# Side-chain swaps in a nanobody against acyl carrier protein

The target was acyl carrier protein from Pseudomonadota.

Target sequence: MELAIAQIKEIVEYALDRELDAFSMAADFYEAYMMDSLGAVALVVEVQKRCDVRIPDERMPQVRTGEQLAAIVAELRGAATLHEVAA

Starting nanobody, numbered sequentially along the chain: QVQLQESGGGLVQPGGSLRLSCAASGSTSSIYVMGWYRQTPGNQRELVATISHRGRTRYADSLKGRFTISRENAENTVYLQMNSLKPEDTAIYYCKYLQFLPRYDVESYWGQGTQVTVSS

A model of the two together, with the target as the first chain:
């Protein structure tokens, strides 16, 4: 399952606990949207839930933009698919 | 580097209350999120509640109004007050401590888990 931009926006707005008038897939959540530590945790938890993936905590620095979020989800789902085929 | 001390679980009747506590000590950071997750057999850990170093809180939607997370002002200790407990709240409850370090690094630690059983 690939994430649509609208789904990514919804997850980010959930983590920020507010709506965004303008959403950019390239914008850094902390710099552009003032995401704080609680929001960052909420973001990762919601992504894991909606996308059925596990994001190791050490990968959180690599989940700062919509583009990065989409990429990490694709990476984790790609890795799971390859493991399933090899078994 | 960081040690978590959990307490407060146990057996309680439906409608009862329990208060869980978790204290973080050692090389703690000024920027952190602490929280509680719970797990039943065969399922992934489910977020219950989180609280930041500034005192901001967030709850799982299904648990609003029954559970309250709080922290001690001068210490890295958090509490989960669980009221109106139901049999479906039976689970192992895990404290999690996640801290933010320079250069956007993070470290996280899990507690050993505390059994909460709601049964008549």
């Amino acid at each position: 399952m690939e994430l649509a931009i609208a789904q990514i926006k919804e997850i980010v707005e959930y983590a920020l606990d507010r709506e965004l008038d303008a959403f950019s897939m390239a914008a850094d959540f902390y710099e552009a949207y003032m995401m704080d530590s609680l929001g960052a945790v909420a973001l990762v938890v919601e992504v894991q839930k909606r996308c059925d993936v596990r994001i190791p905590d050490e990968r959180m620095p690599q989940v700062r933009t919509g583009e990065q979020l989409a990429a990490i989800v694709a990476e984790l789902r790609g890795a799971a698919t390859l493991h399933e085929v090899a078994a | 580097q960081v040690q978590l001390q959990e307490s407060g679980g146990g057996l309680v009747q439906p409608g009862g209350s329990l208060r869980l506590s978790c204290a973080a000590s050692g090389s703690t950071s000024s920027i952190y999120v602490m929280g509680w997750y719970r797990q039943t057999p065969g399922n992934q850990r489910e977020l219950v509640a989180t609280i930041s170093h500034r005192g901001r809180t967030r709850y799982a939607d299904s648990l609003k109004g029954r559970f309250t997370i709080s922290r001690e002002n001068a210490e890295n200790t958090v509490y989960l007050q669980m009221n109106s407990l139901k049999p479906e709240d039976t689970a192992i409850y895990y404290c999690k401590y996640l801290q933010f370090l320079p250069r956007y690094d993070v470290e996280s630690y899990w507690g050993q888990g505390t059994q909460v059983t709601v049964s008549s």

All structures and effects on binding reported here came from computation, and none was measured.

## 1. Ser52Tyr + Val106Lys

Binder Ser52, in CDR2, lay against target Leu38, while Val106, in CDR3, grazed target Asp57. With these swaps, the nanobody was predicted to bind far less strongly than the parent sequence. No reliable binding mode emerged. Both new side chains were larger and may have crowded the interface, although their effects could not be separated.

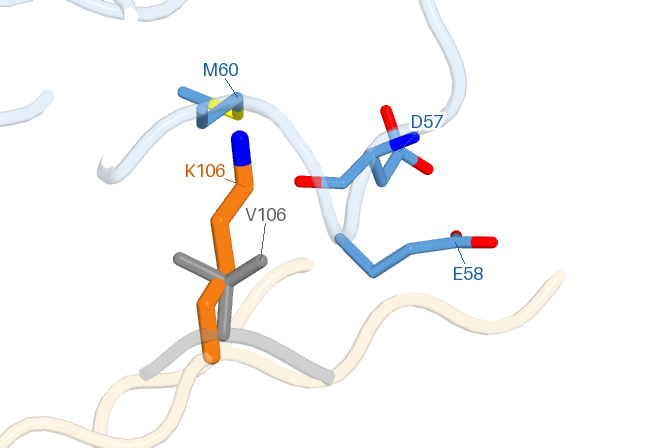
Val106Lys overlaid on the parent pose near target Asp57, Glu58 and Met60, with the old side chain gray, the new one orange and target residues blue. These views use one predicted model apiece and draw its polar contacts as dashes; the text counts only contacts that most of the models share.

## 2. Arg56Tyr + Tyr104Leu

Binder Arg56, in CDR2, formed a salt bridge with target Asp36 and rested on Leu38. Tyr104, in CDR3, brushed target Pro61 and Arg64. This mutant was modelled as binding much less tightly, and it could not be placed dependably on the target. Tyrosine lacks the charge for a salt bridge, a plausible cause, though Tyr104Leu may also have contributed.

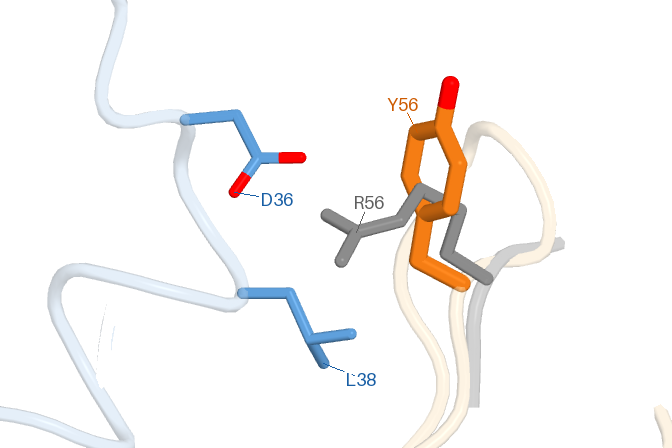
Arg56Tyr overlaid on the parent pose, with target Asp36 and Leu38.

## 3. Arg103Gly

Binder Arg103, in CDR3, had no persistent contact with the target. With glycine in place, the binder was predicted to bind better, and the mutant became the parent sequence. Gly103 made no lasting contact either, so direct interactions did not explain the gain. Glycine permits backbone angles unfavorable to other residues and may have let the loop settle more comfortably.

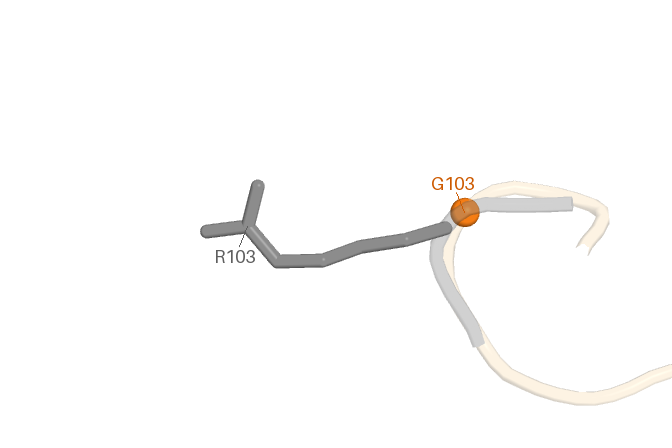
Arg103Gly, with no target residue near enough to be drawn.

## 4. Leu98Asp + Val106Gly

In the binder's CDR3, Leu98 lay against target Asp57, and Val106 now met both Asp57 and Met60. On making these swaps, computed affinity fell sharply, and the complex had no well-defined arrangement. Asp98 would have brought a negative charge beside target Asp57, while Gly106 removed a nonpolar side chain. Either could have destabilized this patch.

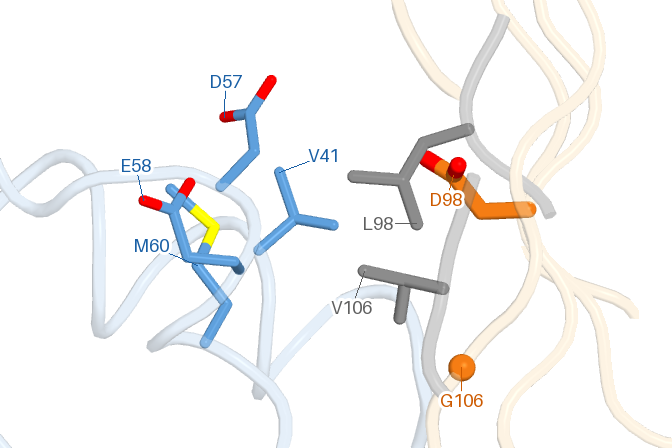
Leu98Asp + Val106Gly, with target Val41, Asp57, Glu58 and Met60.

## 5. Ile31Asn + Asp105Arg

Binder Ile31, in CDR1, lightly touched target Ser37, and Asp105, in CDR3, skimmed target Pro61. The predicted effect was stronger binding, and both swaps entered the parent sequence. The new residues kept the same marginal contacts, while binder Val106 gained packing against Pro61. A positive charge may have suited the region around target Asp57 and Glu58, but no new salt bridge appeared and neither swap was tested alone.

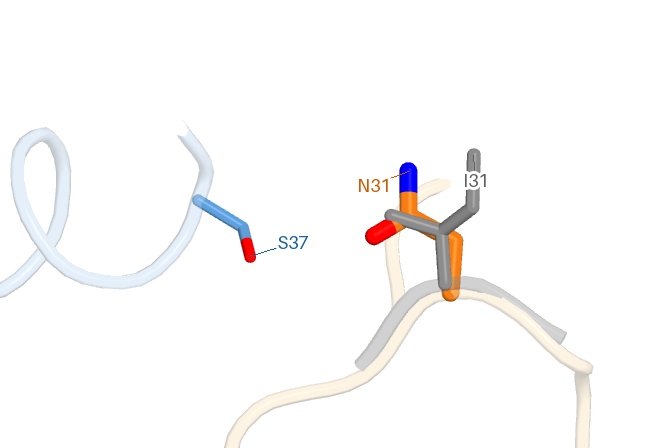
Ile31Asn beside target Ser37.

## 6. Ser108Asn

Binder Ser108, in CDR3, sat against target Asp57 and hydrogen-bonded to it. Given asparagine here, the nanobody was expected to bind far less strongly, and no trustworthy pose was found. Asparagine can also donate hydrogen bonds, so the loss suggested that the site depended on the small size and short reach of serine.

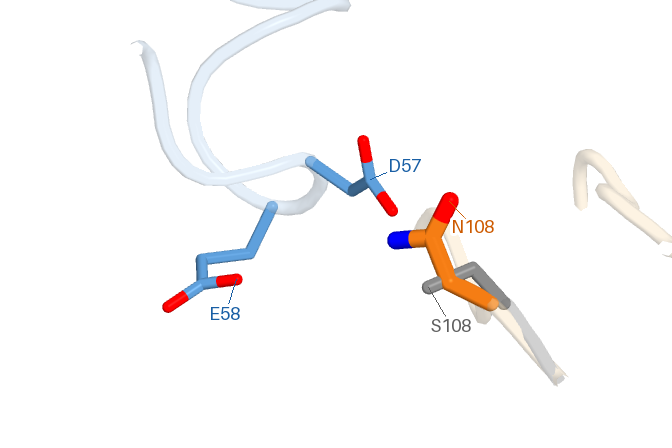
Ser108Asn overlaid on the parent pose, with target Asp57 and Glu58.

## 7. Asn31Gln + Arg58Met

Binder Asn31 grazed target Ser37. Arg58, in CDR2, hydrogen-bonded to the backbone of target Tyr14 and Ala15 and leaned on Tyr14, Leu38 and Ala42. The mutant bound much less tightly in the model. Gln31 had no stable contact, and Met58 lay against target Leu38, Val41, Ala42 and Val45 without the backbone bonds. Nonpolar packing probably could not replace that polar anchor, though a role for Asn31Gln was not excluded.

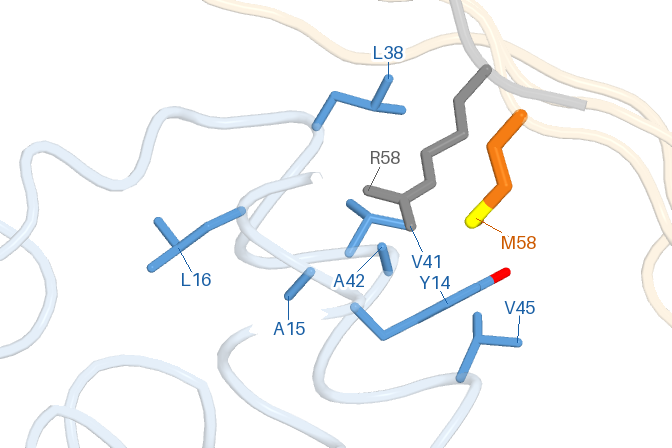
Arg58Met with target Tyr14, Ala15, Leu38, Val41, Ala42 and Val45.

## 8. Arg56Val

Binder Arg56 paired with target Asp36 and covered part of Leu38. With valine in its place, predicted binding was worse. Val56 retained the Leu38 contact but lost the salt bridge. This lone swap pointed to the value of the charge pair, consistent with the earlier mutant carrying uncharged Tyr56.

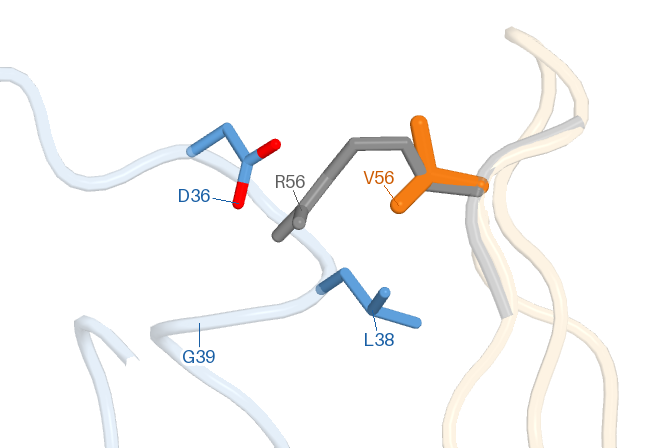
Arg56Val with target Asp36, Leu38 and Gly39.

## 9. Lys96Asn + Arg105Gln

Binder Lys96, in CDR3, formed a salt bridge with target Asp57, and Arg105 brushed target Pro61. After these swaps, computed affinity decreased steeply. Asn96 no longer engaged the target, Gln105 still brushed Pro61, and binder Val106 lost its packing on Asp57. The broken salt bridge was the likeliest cause, although both swaps removed positive charge.

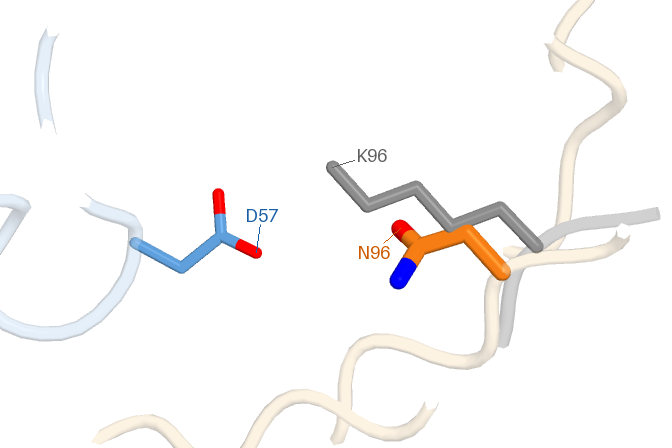
Lys96Asn beside target Asp57.

## 10. Ser52Ile + Arg105Leu

Binder Ser52 rested on target Leu38, while Arg105 made only glancing contact with target Pro61. The modelled effect was weaker binding. Ile52 still met Leu38, Leu105 had no steady partner, and binder Tyr104 lost its contact with target Arg64. The decline could have reflected lost polarity at position 52, lost charge at 105, or both.

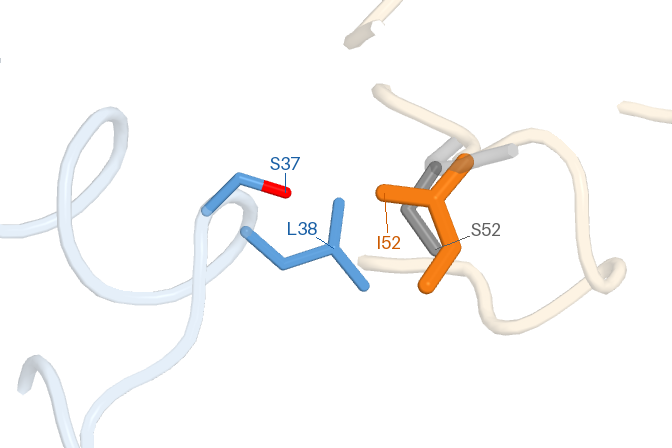
Ser52Ile with target Ser37 and Leu38.

## 11. Phe100Asp + Tyr104Asn

In the binder's CDR3, Phe100 lay across target Ser37 and Met60, and Tyr104 rested against target Arg64. With both replaced, the nanobody was predicted to bind far less strongly, and its position on the target was unresolved. Burying aspartate against methionine would be costly, which suggested a need for nonpolar surface at position 100, though Tyr104Asn was not isolated.

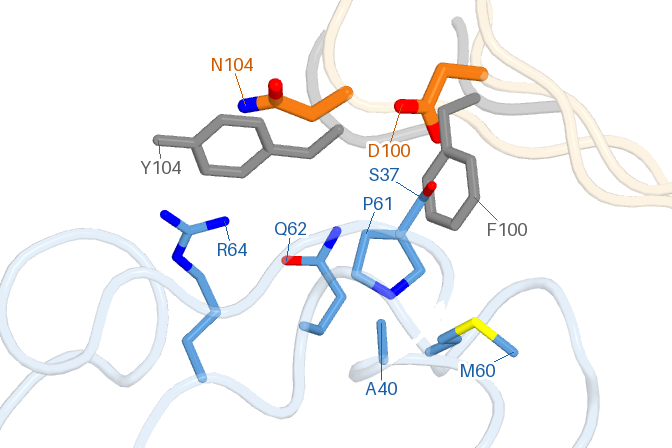
Phe100Asp + Tyr104Asn overlaid on the parent pose, with target Ser37, Met60, Pro61 and Arg64.

## 12. Phe100Trp

Binder Phe100 contacted target Ser37 and Met60. The tryptophan mutant was computed to bind about as tightly as the parent sequence, which was retained. Trp100 kept the same partners, while binder Ser52 lost contact with target Leu38 and binder Tyr104 with target Arg64. The site apparently accepted a larger aromatic ring without net benefit.

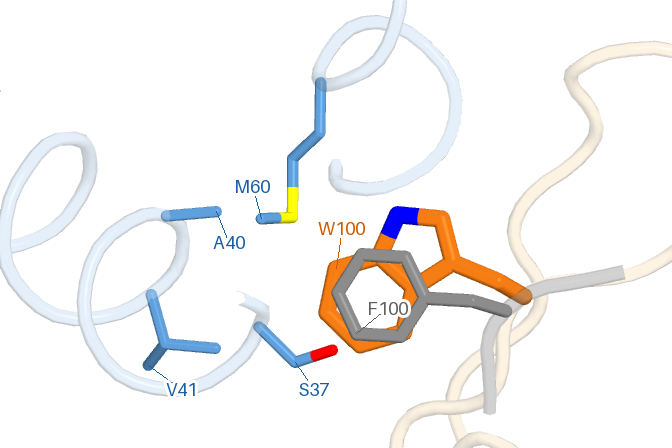
Phe100Trp with target Ser37, Ala40, Val41 and Met60.

## 13. Thr57Leu

Binder Thr57, in CDR2, only skimmed target Leu38. With leucine in place, predicted binding was much the same, and the swap was not kept. Leu57 remained at the fringe of Leu38, and binder Tyr104 lost its packing on target Arg64. The position was probably too peripheral for extra hydrophobic bulk to help.

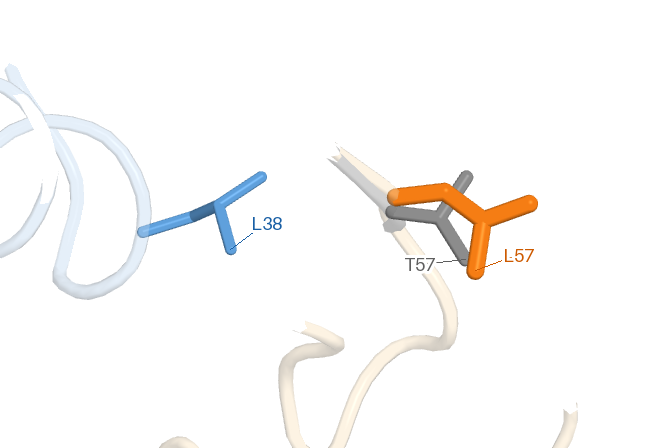
Thr57Leu beside target Leu38.

## 14. Val33Pro

Binder Val33, in CDR1, nestled against target Ser37, Leu38 and Val41. On substitution with proline, expected affinity dropped greatly, and no credible bound arrangement was obtained. Proline restricts the backbone and lacks an amide hydrogen, so it may have distorted the binder where valine had fitted the target helix.

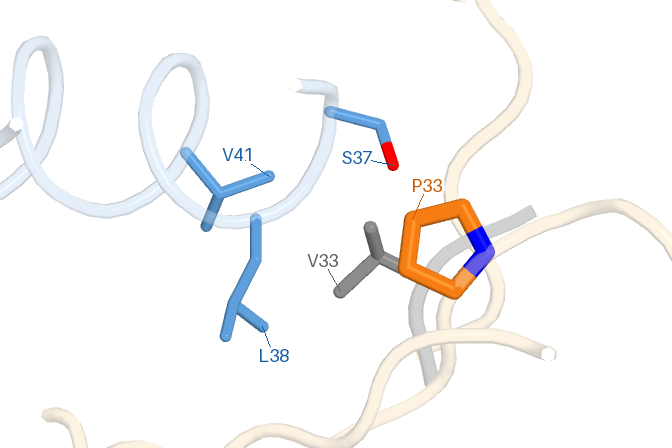
Val33Pro overlaid on the parent pose, with target Ser37, Leu38 and Val41.

## 15. Tyr104Asp

Binder Tyr104 lay against target Arg64. The predicted effect of aspartate was neither stronger nor weaker binding, and the parent sequence stood. Asp104 met target Pro61 instead and formed no salt bridge with Arg64. The ring thus seemed dispensable in this background, suggesting that the earlier losses involving position 104 owed more to the accompanying swaps.

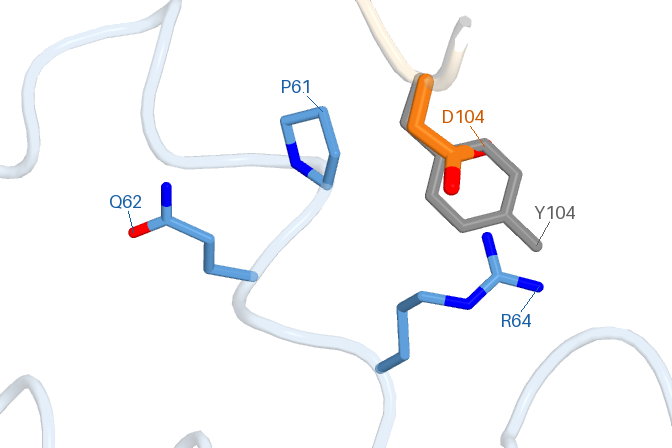
Tyr104Asp with target Pro61, Gln62 and Arg64.

## 16. Ser52Asn + Val106Ala

Binder Ser52 contacted target Leu38, and Val106 lay against target Asp57 and Pro61. Carrying these swaps, the nanobody was predicted to bind more strongly, and it became the parent sequence. Asn52 kept the Leu38 contact and added a hydrogen bond to target Ser37, while Ala106 retained only Pro61. Binder Phe100 and Tyr104 also settled onto Pro61, although Arg58 lost its packing on target Tyr14 and Leu38. The new bond and a closer CDR3 fit were both plausible causes, and neither swap could be credited alone.

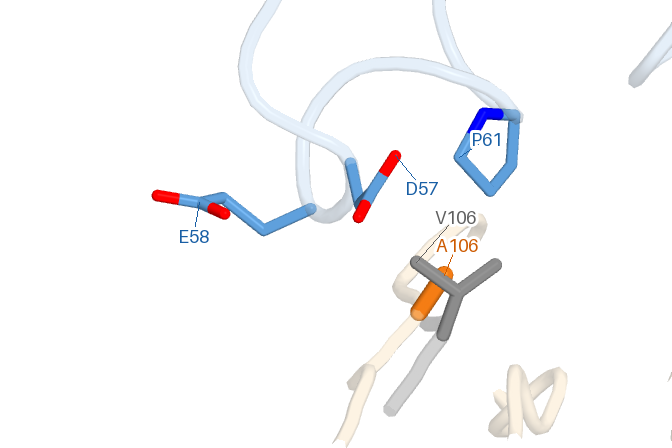
Val106Ala with target Asp57, Glu58 and Pro61.

## 17. Leu98Ser + Tyr104Thr

Binder Leu98 rested on target Asp57 and Met60. Tyr104 lay against target Pro61 and Arg64 and made a backbone hydrogen bond with Gln62. This mutant was modelled as binding much less tightly. Ser98 had no lasting contact, and Thr104 merely brushed Pro61. Binder Arg56 also lost its packing on target Leu38, as did Phe100 on Pro61. Removing leucine's nonpolar bulk probably mattered, as the Asp98 mutant had suggested, but Tyr104 had gained contacts and may have shared in the loss.

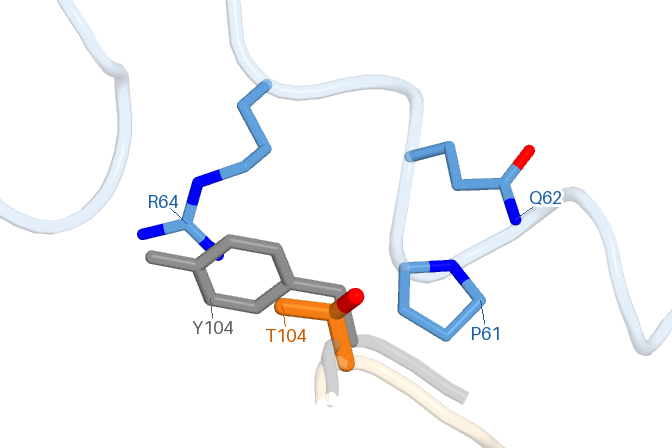
Tyr104Thr with target Pro61, Gln62 and Arg64.

## What the predictions favored

The best design was mutant 16, which carried Ile31Asn + Ser52Asn + Arg103Gly + Asp105Arg + Val106Ala. It had a confidently modelled interface and was predicted to bind far better than the starting nanobody.

Final sequence: QVQLQESGGGLVQPGGSLRLSCAASGSTSSNYVMGWYRQTPGNQRELVATINHRGRTRYADSLKGRFTISRENAENTVYLQMNSLKPEDTAIYYCKYLQFLPGYRAESYWGQGTQVTVSS

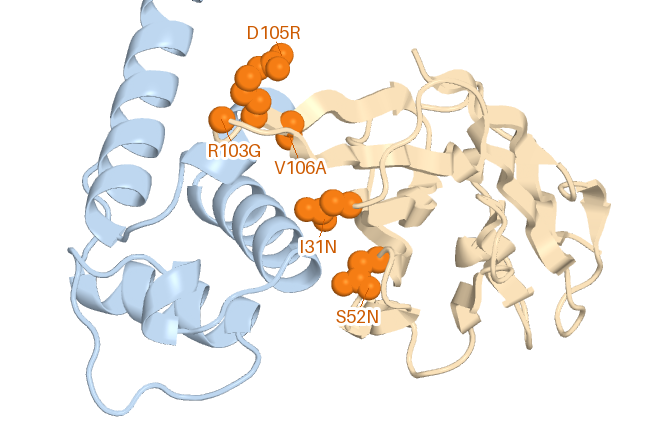
The final complex, with the target pale blue, the binder pale orange and side chains differing from the start shown as orange spheres.

The predictions favored nonpolar packing flanked by precise polar anchors. On the target helix bearing Leu38, Val41 and Val45, binder Val33 and framework Leu47 supplied the packing, and Asn52 bonded to target Ser37. Binder Arg56 provided a positive charge for target Asp36, while Arg58 donated hydrogen bonds to the backbone of target Tyr14 and Ala15.

Target Asp57 was best met by a positive charge at binder position 96 and a small hydroxyl at 108. The target's Met60 and Pro61 patch suited leucine at binder position 98, an aromatic ring at 100 and compact alanine at 106. Glycine was favored at 103, whereas the support for Asn31, Asn52, Arg105 and Ala106 came only from paired swaps. Binder positions 57 and 104 each tolerated a swap, at least before Tyr104 gained its final contacts.

The predictions argued against proline at binder position 33, asparagine at 108 and loss of the charge at 56. With the caution due to paired swaps, they also disfavored removing Arg58 or Lys96, placing bulky hydrophobic residues at 52, and putting small polar or acidic side chains at 98 or 100.